Designing a nanobody against the Nocardia UPF0102 protein

The binder covers a helix near the start of the Nocardia UPF0102 protein NDR86_10420, where nonpolar side chains sit beside several arginines, and a loop near the end of the chain. All structures and outcomes here come from a computer model and remain untested predictions.

Target: MADKLALGAFGERLAARHLRAAGMRIVDRNWRCRYGELDLIARDAAVTAFVEVKTRTGLSFGRPAEAVTRAKQQRIRRLALLWLAEHPGPRRRIRFDVVSVLVLPDRPAVVEHLEAVF

Starting nanobody: QVQLQQSGGGLVQAGGSLRLSCAASGRTSEIYEMGWFRQAPGKEREFVGGIALRFSALTYADSVRGRFTISRDDAKATVYLQMNSLKPEDTAVYYCATAPSDADFDLPEGADIWGQGTQVTVSS

Predicted starting complex, target first:
């Protein structure tokens, strides 16, 4: 029986690996406040990306990850502002990304990175 | 405590194949991820590929994807790296390593136990 929490944590580490390979630095993970949580926050010279990670198993390769609902998009935008208020620094553009991680037994994990999806 | 014993390696011509083995002993039930790093002369140690044992989930560096395959034999507590279509730039000392569940295994500092290293030399 798959442990969904452990699978999600593994998926987030694979997403972080992908972001580092793309030249970004992970500046925060699993940031929480009373209004919710942010999965990964990554940065390069130009942008601060707030990254939602979706981890799944057993699905066909041809189907995209579920879209982030409008309610969740609004929550993530709000949380991003709170995070930025707590982490002052040079201004960068803000970007909201989704990383979809498909974990299949005995096959390479599939990572799909959708930049600036909302 | 966990110990890792590597075997395999050697000299092979470009286009050839080798298989590396990494046998774990001791408290192997505590191993979350096993895999391989390599270090060419004058270069930093780099991730090659790994398997998260709980999920049988495989990951590979882009430079080896499609050419290298990781498999395991649970009865022997052993992980294998099958290296095909070898190129001179694959020449390095190969290290197997383990990582705990909370580490970024793509980073050398995320590994906690290392094998002794095995030389692989690919001649042109």

Numbering is sequential along each chain. At the start, the binder's CDR2 loop lies against target F10 and the target loop around P105, while CDR3 faces target R13, R17, R20 and R29. Each mutant is built from the best design so far and compared with it.

1. Consider A to N at position 52 in CDR2, with P to L at position 100 in CDR3. Does this raise, lower or preserve predicted binding? It raises it, and both changes are kept. N52 rests on target F10 as alanine does, and neither residue at 100 makes a lasting contact. Binder D102 gains packing and a salt bridge with target R13, while binder Y32 loses its hold on F10 and R13, and binder R54 stops packing on target D3. The new charge pair may explain the gain, but neither change can be credited alone.

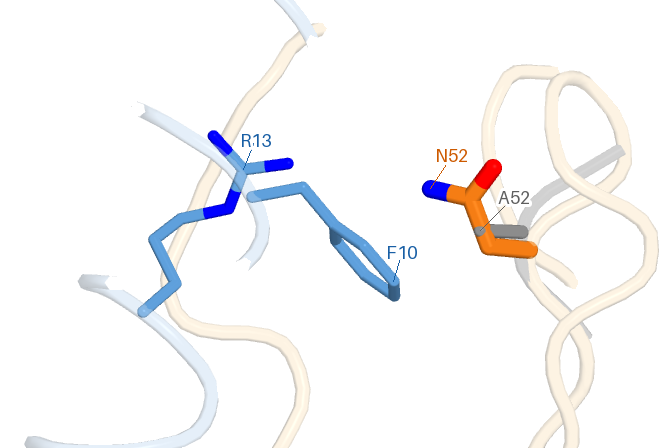
A to N at position 52 near target F10 and R13, with the old side chain gray, the new one orange and target residues blue. Each close-up shows one of several predicted models, with close polar atoms joined by dashes; a bond that most other predictions lack is treated as absent in the text.

2. Is a mutant with R to H at position 54 in CDR2 and D to Q at position 104 in CDR3 predicted to bind better or worse? Far worse, and the model cannot place it reliably. Binder R54 forms a salt bridge with target D3, and binder D104 with target R20 and R29. Both replacements are largely uncharged, so either could be responsible.

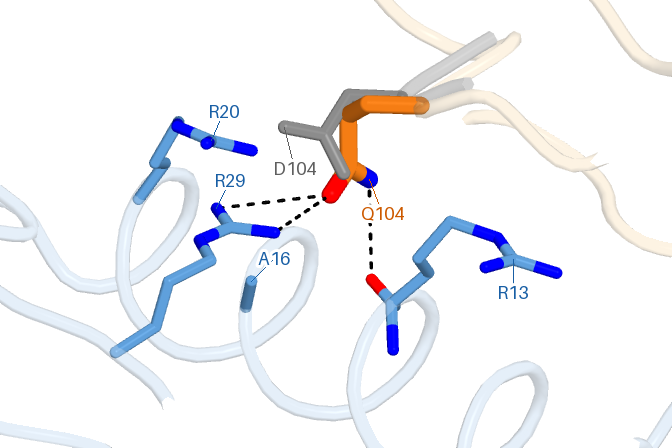
D to Q at position 104, with target R13, R20 and R29.

3. Would L to F at position 58 in CDR2, with D to I at position 102 in CDR3, be expected to raise or lower binding? Lower it, most likely by a lot. F58 keeps leucine's packing and backbone hydrogen bonds along the target loop. I102 trades the salt bridge with target R13 for packing on target A6 and A9, although binder D104 picks up R13. The lost aspartate is a plausible cause, but the bulkier ring may also matter.

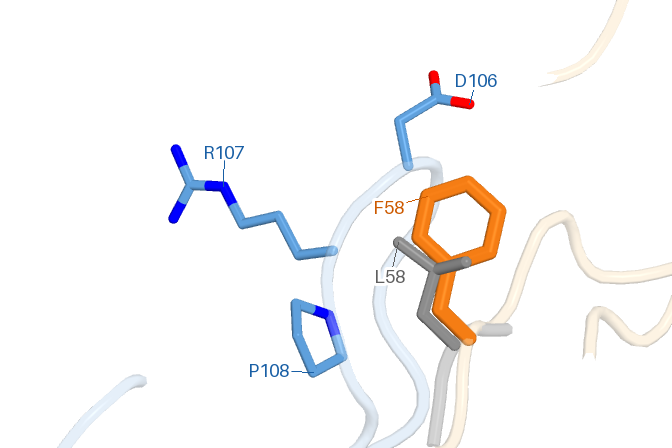
L to F at position 58, with target D106, R107 and P108.

4. Does R to V at position 54, with A to G at position 103 in CDR3, give the target a stronger predicted partner? No, a much weaker one, with no dependable pose. Valine cannot replace the salt bridge to target D3. Glycine may loosen the backbone through which binder A103 hydrogen-bonds to target R13.

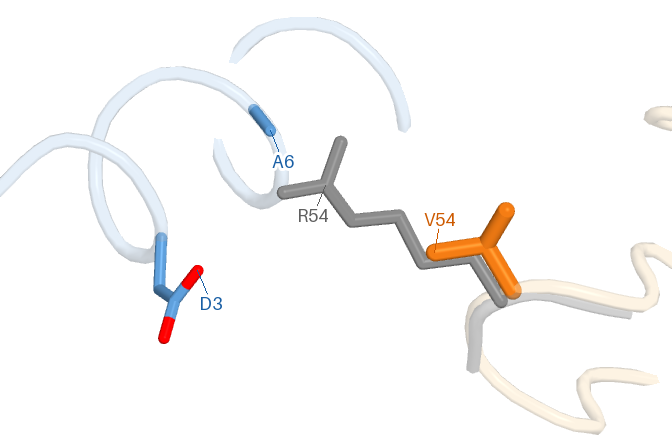
R to V at position 54, with target D3 and A6.

5. Does D to E at position 106 in CDR3 make this a weaker binder in the model? Yes, far weaker. Glutamate still touches target R17 but loses aspartate's salt bridges to R17 and R20. Binder D102 and L107 also lose packing, though binder E33 gains a salt bridge with target R13. The charge is unchanged, so the extra carbon probably puts it in the wrong place.

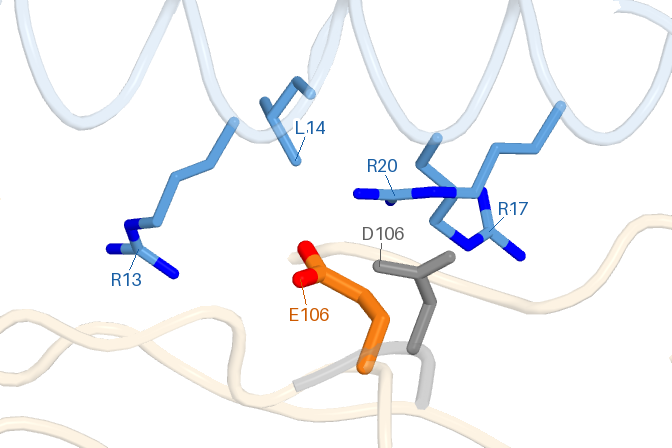
D to E at position 106, with target R13, R17 and R20.

6. Consider L to T at position 58, with A to Q at position 103. What happens to predicted binding? It rises, and both changes are carried forward. T58 gives up leucine's packing, keeps the backbone hydrogen bonds to target R107 and A109, and adds another to the R107 backbone, as its hydroxyl allows. Q103 only grazes target R13, but binder D102 now makes the backbone hydrogen bond to it and binder D104 adds a salt bridge. Either change could be behind the gain.

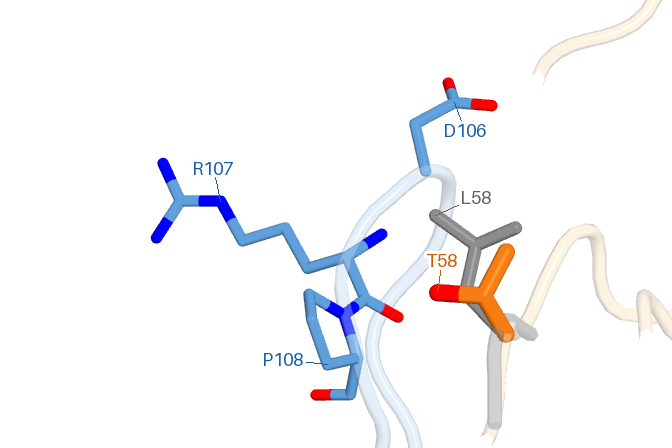
L to T at position 58, with target D106, R107 and P108.

7. With A to K at position 57 in CDR2 and L to P at position 107 in CDR3, is modelled binding better or worse? Much worse, and the binder's placement is uncertain. Binder A57 packs against target F10, where a long, charged lysine may not fit. Proline would constrain the backbone and shorten the side chain lying against target R20.

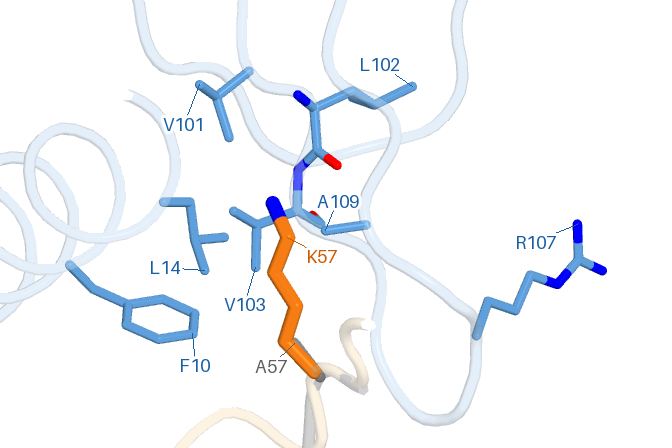
A to K at position 57, laid onto the earlier design's pose, with target F10, L14 and V103.

8. Should D to N at position 102, with D to Y at position 106, raise or lower expected binding? Lower it sharply, leaving no trustworthy pose. Binder D102 pairs with target R13, and binder D106 with target R17 and R20. Removing both negative charges probably leaves these arginines poorly matched.

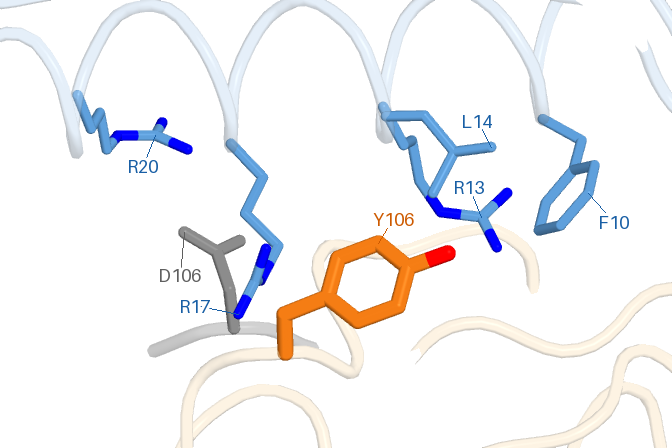
D to Y at position 106, with target R13, R17 and R20.

9. Does L to D at position 107 make a stronger predicted partner? No, a far weaker one that the model cannot dock with confidence. An acid near target R20 sounds attractive, but binder D104 and D106 already pair with that arginine. Leucine packs against it, and a third acid may sacrifice that contact while crowding like charges together.

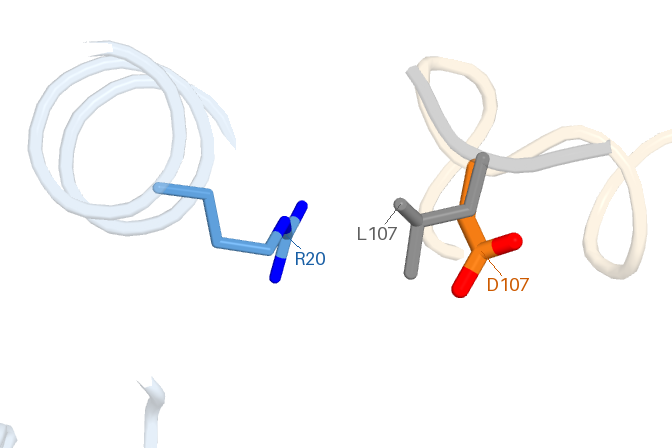
L to D at position 107, with target R20.

10. Do N to I at position 52 and L to E at position 107 weaken computed binding? Yes, greatly, and no clear pose emerges. Isoleucine puts a branched side chain where binder N52 meets target F10. Glutamate again replaces the leucine on target R20 with an acid, which may be enough to explain the drop.

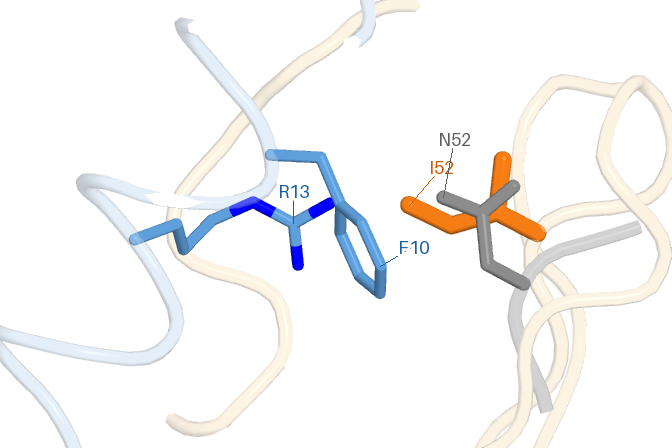
N to I at position 52, with target F10 and R13.

11. Consider A to G at position 57, with D to S at position 106. Does predicted binding rise, fall or hold? It falls steeply, with no settled pose. Glycine lacks the methyl group that touches target F10, and serine cannot form salt bridges with target R17 and R20. The earlier results at 106 make serine the likelier cause.

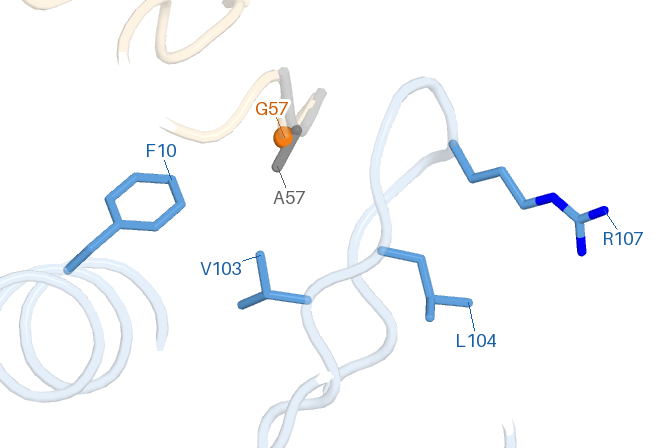
A to G at position 57, laid onto the earlier design's pose, with target F10 and V103.

12. Is F to Y at position 105, with L to Y at position 107, both in CDR3, predicted to bind better or worse? Far worse, and its position on the target is unresolved. Binder F105 only brushes target R17, so its contacts explain little. At 107, a large ring may fit against target R20 less well than leucine does.

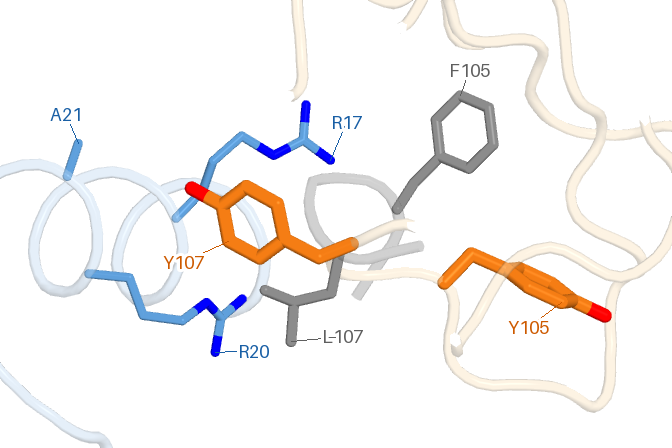
F to Y at position 105 and L to Y at position 107, laid onto the earlier design's pose, with target R17, R20 and A21.

13. Would D to S at position 104 be expected to raise or lower binding? Lower it a great deal, with no convincing pose. Binder D104 now forms salt bridges with target R13, R20 and R29. Neutral serine cannot do this, and since the change comes alone, it suggests that this cluster needs the acid.

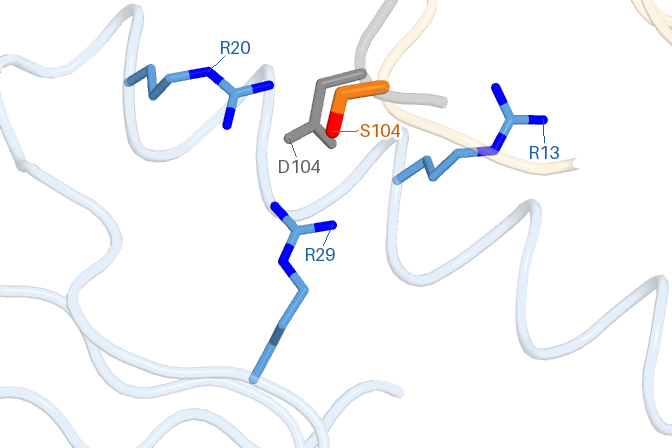
D to S at position 104, with target R13, R20 and R29.

14. Do Y to F at position 32 in CDR1 and F to L at position 55 in CDR2 give a stronger modelled partner? No, a much weaker one of uncertain placement. Binder Y32 has only glancing contact, whereas binder F55 spreads across target A6, L7 and F10. Leucine may cover this nonpolar patch less well, though the lost hydroxyl at 32 could contribute.

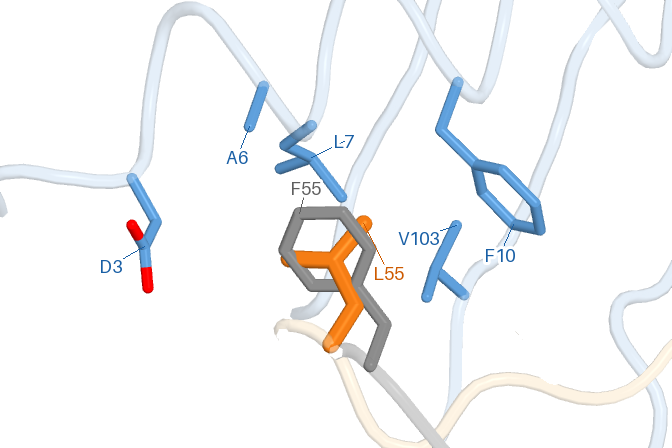
F to L at position 55, with target A6, L7 and F10.

15. Does T to S at position 59 in CDR2 weaken predicted binding? No, it is about equivalent, and T59 stays. Serine keeps the hydrogen bond to target R17 but loses the packing on target L14, and binder S56 slips off target P105. Threonine's methyl group seems dispensable.

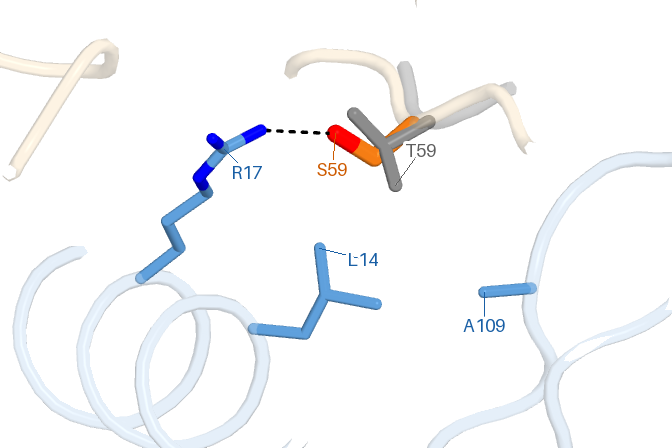
T to S at position 59, with target L14, R17 and A109.

16. Consider S to G at position 56 in CDR2. Does it raise, lower or preserve predicted binding? It raises it, and the change is kept. Glycine retains the backbone hydrogen bond to target D106 but gives up packing on target P105, and binder A57 stops packing on target F10. Binder R72, in the framework, gains a salt bridge with target D106. Removing the side chain may give that pair room to meet.

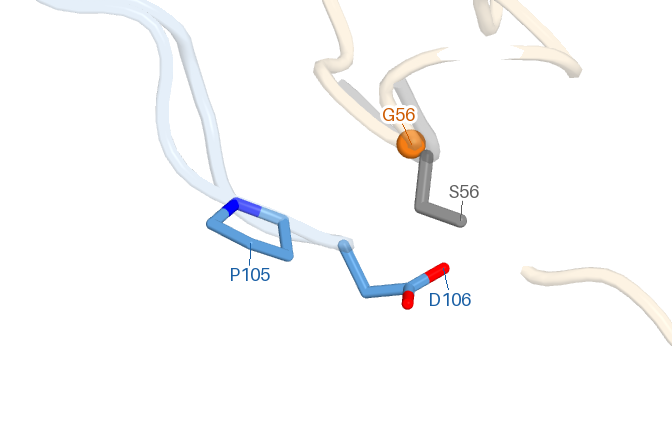
S to G at position 56, with target P105 and D106.

This mutant is the best design overall. It carries N52, G56, T58, L100 and Q103, has a confidently modelled interface, and is predicted to bind far better than the starting nanobody.

Final nanobody: QVQLQQSGGGLVQAGGSLRLSCAASGRTSEIYEMGWFRQAPGKEREFVGGINLRFGATTYADSVRGRFTISRDDAKATVYLQMNSLKPEDTAVYYCATALSDQDFDLPEGADIWGQGTQVTVSS

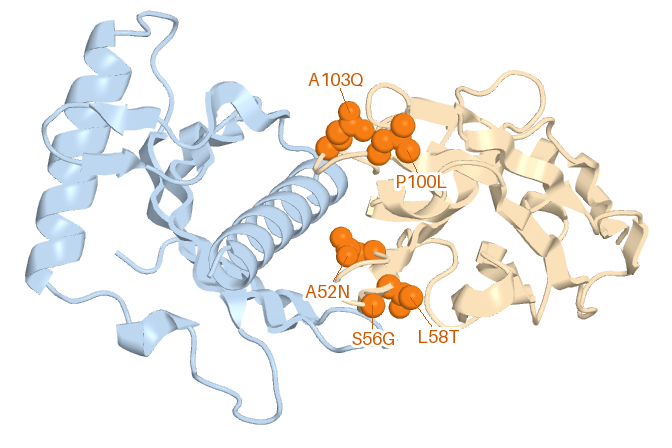
The final complex, with the target pale blue, the binder pale orange and side chains that differ from the start as orange spheres.

The predictions favor a binder that meets the target's R13, R17, R20 and R29 with precisely placed acids. The clearest evidence is for aspartate at binder positions 104 and 106, with leucine beside them at 107. Binder D102, R54 opposite target D3, and aromatic F55 on the nonpolar patch also look worth keeping, though they are only tested alongside other changes. Along the target loop, the model favors backbone hydrogen bonds from small residues, glycine at 56 and probably threonine at 58, and it accepts threonine or serine at 59. The changes to avoid are neutralizing the CDR3 aspartates, lengthening the one at 106, and adding another acid at 107.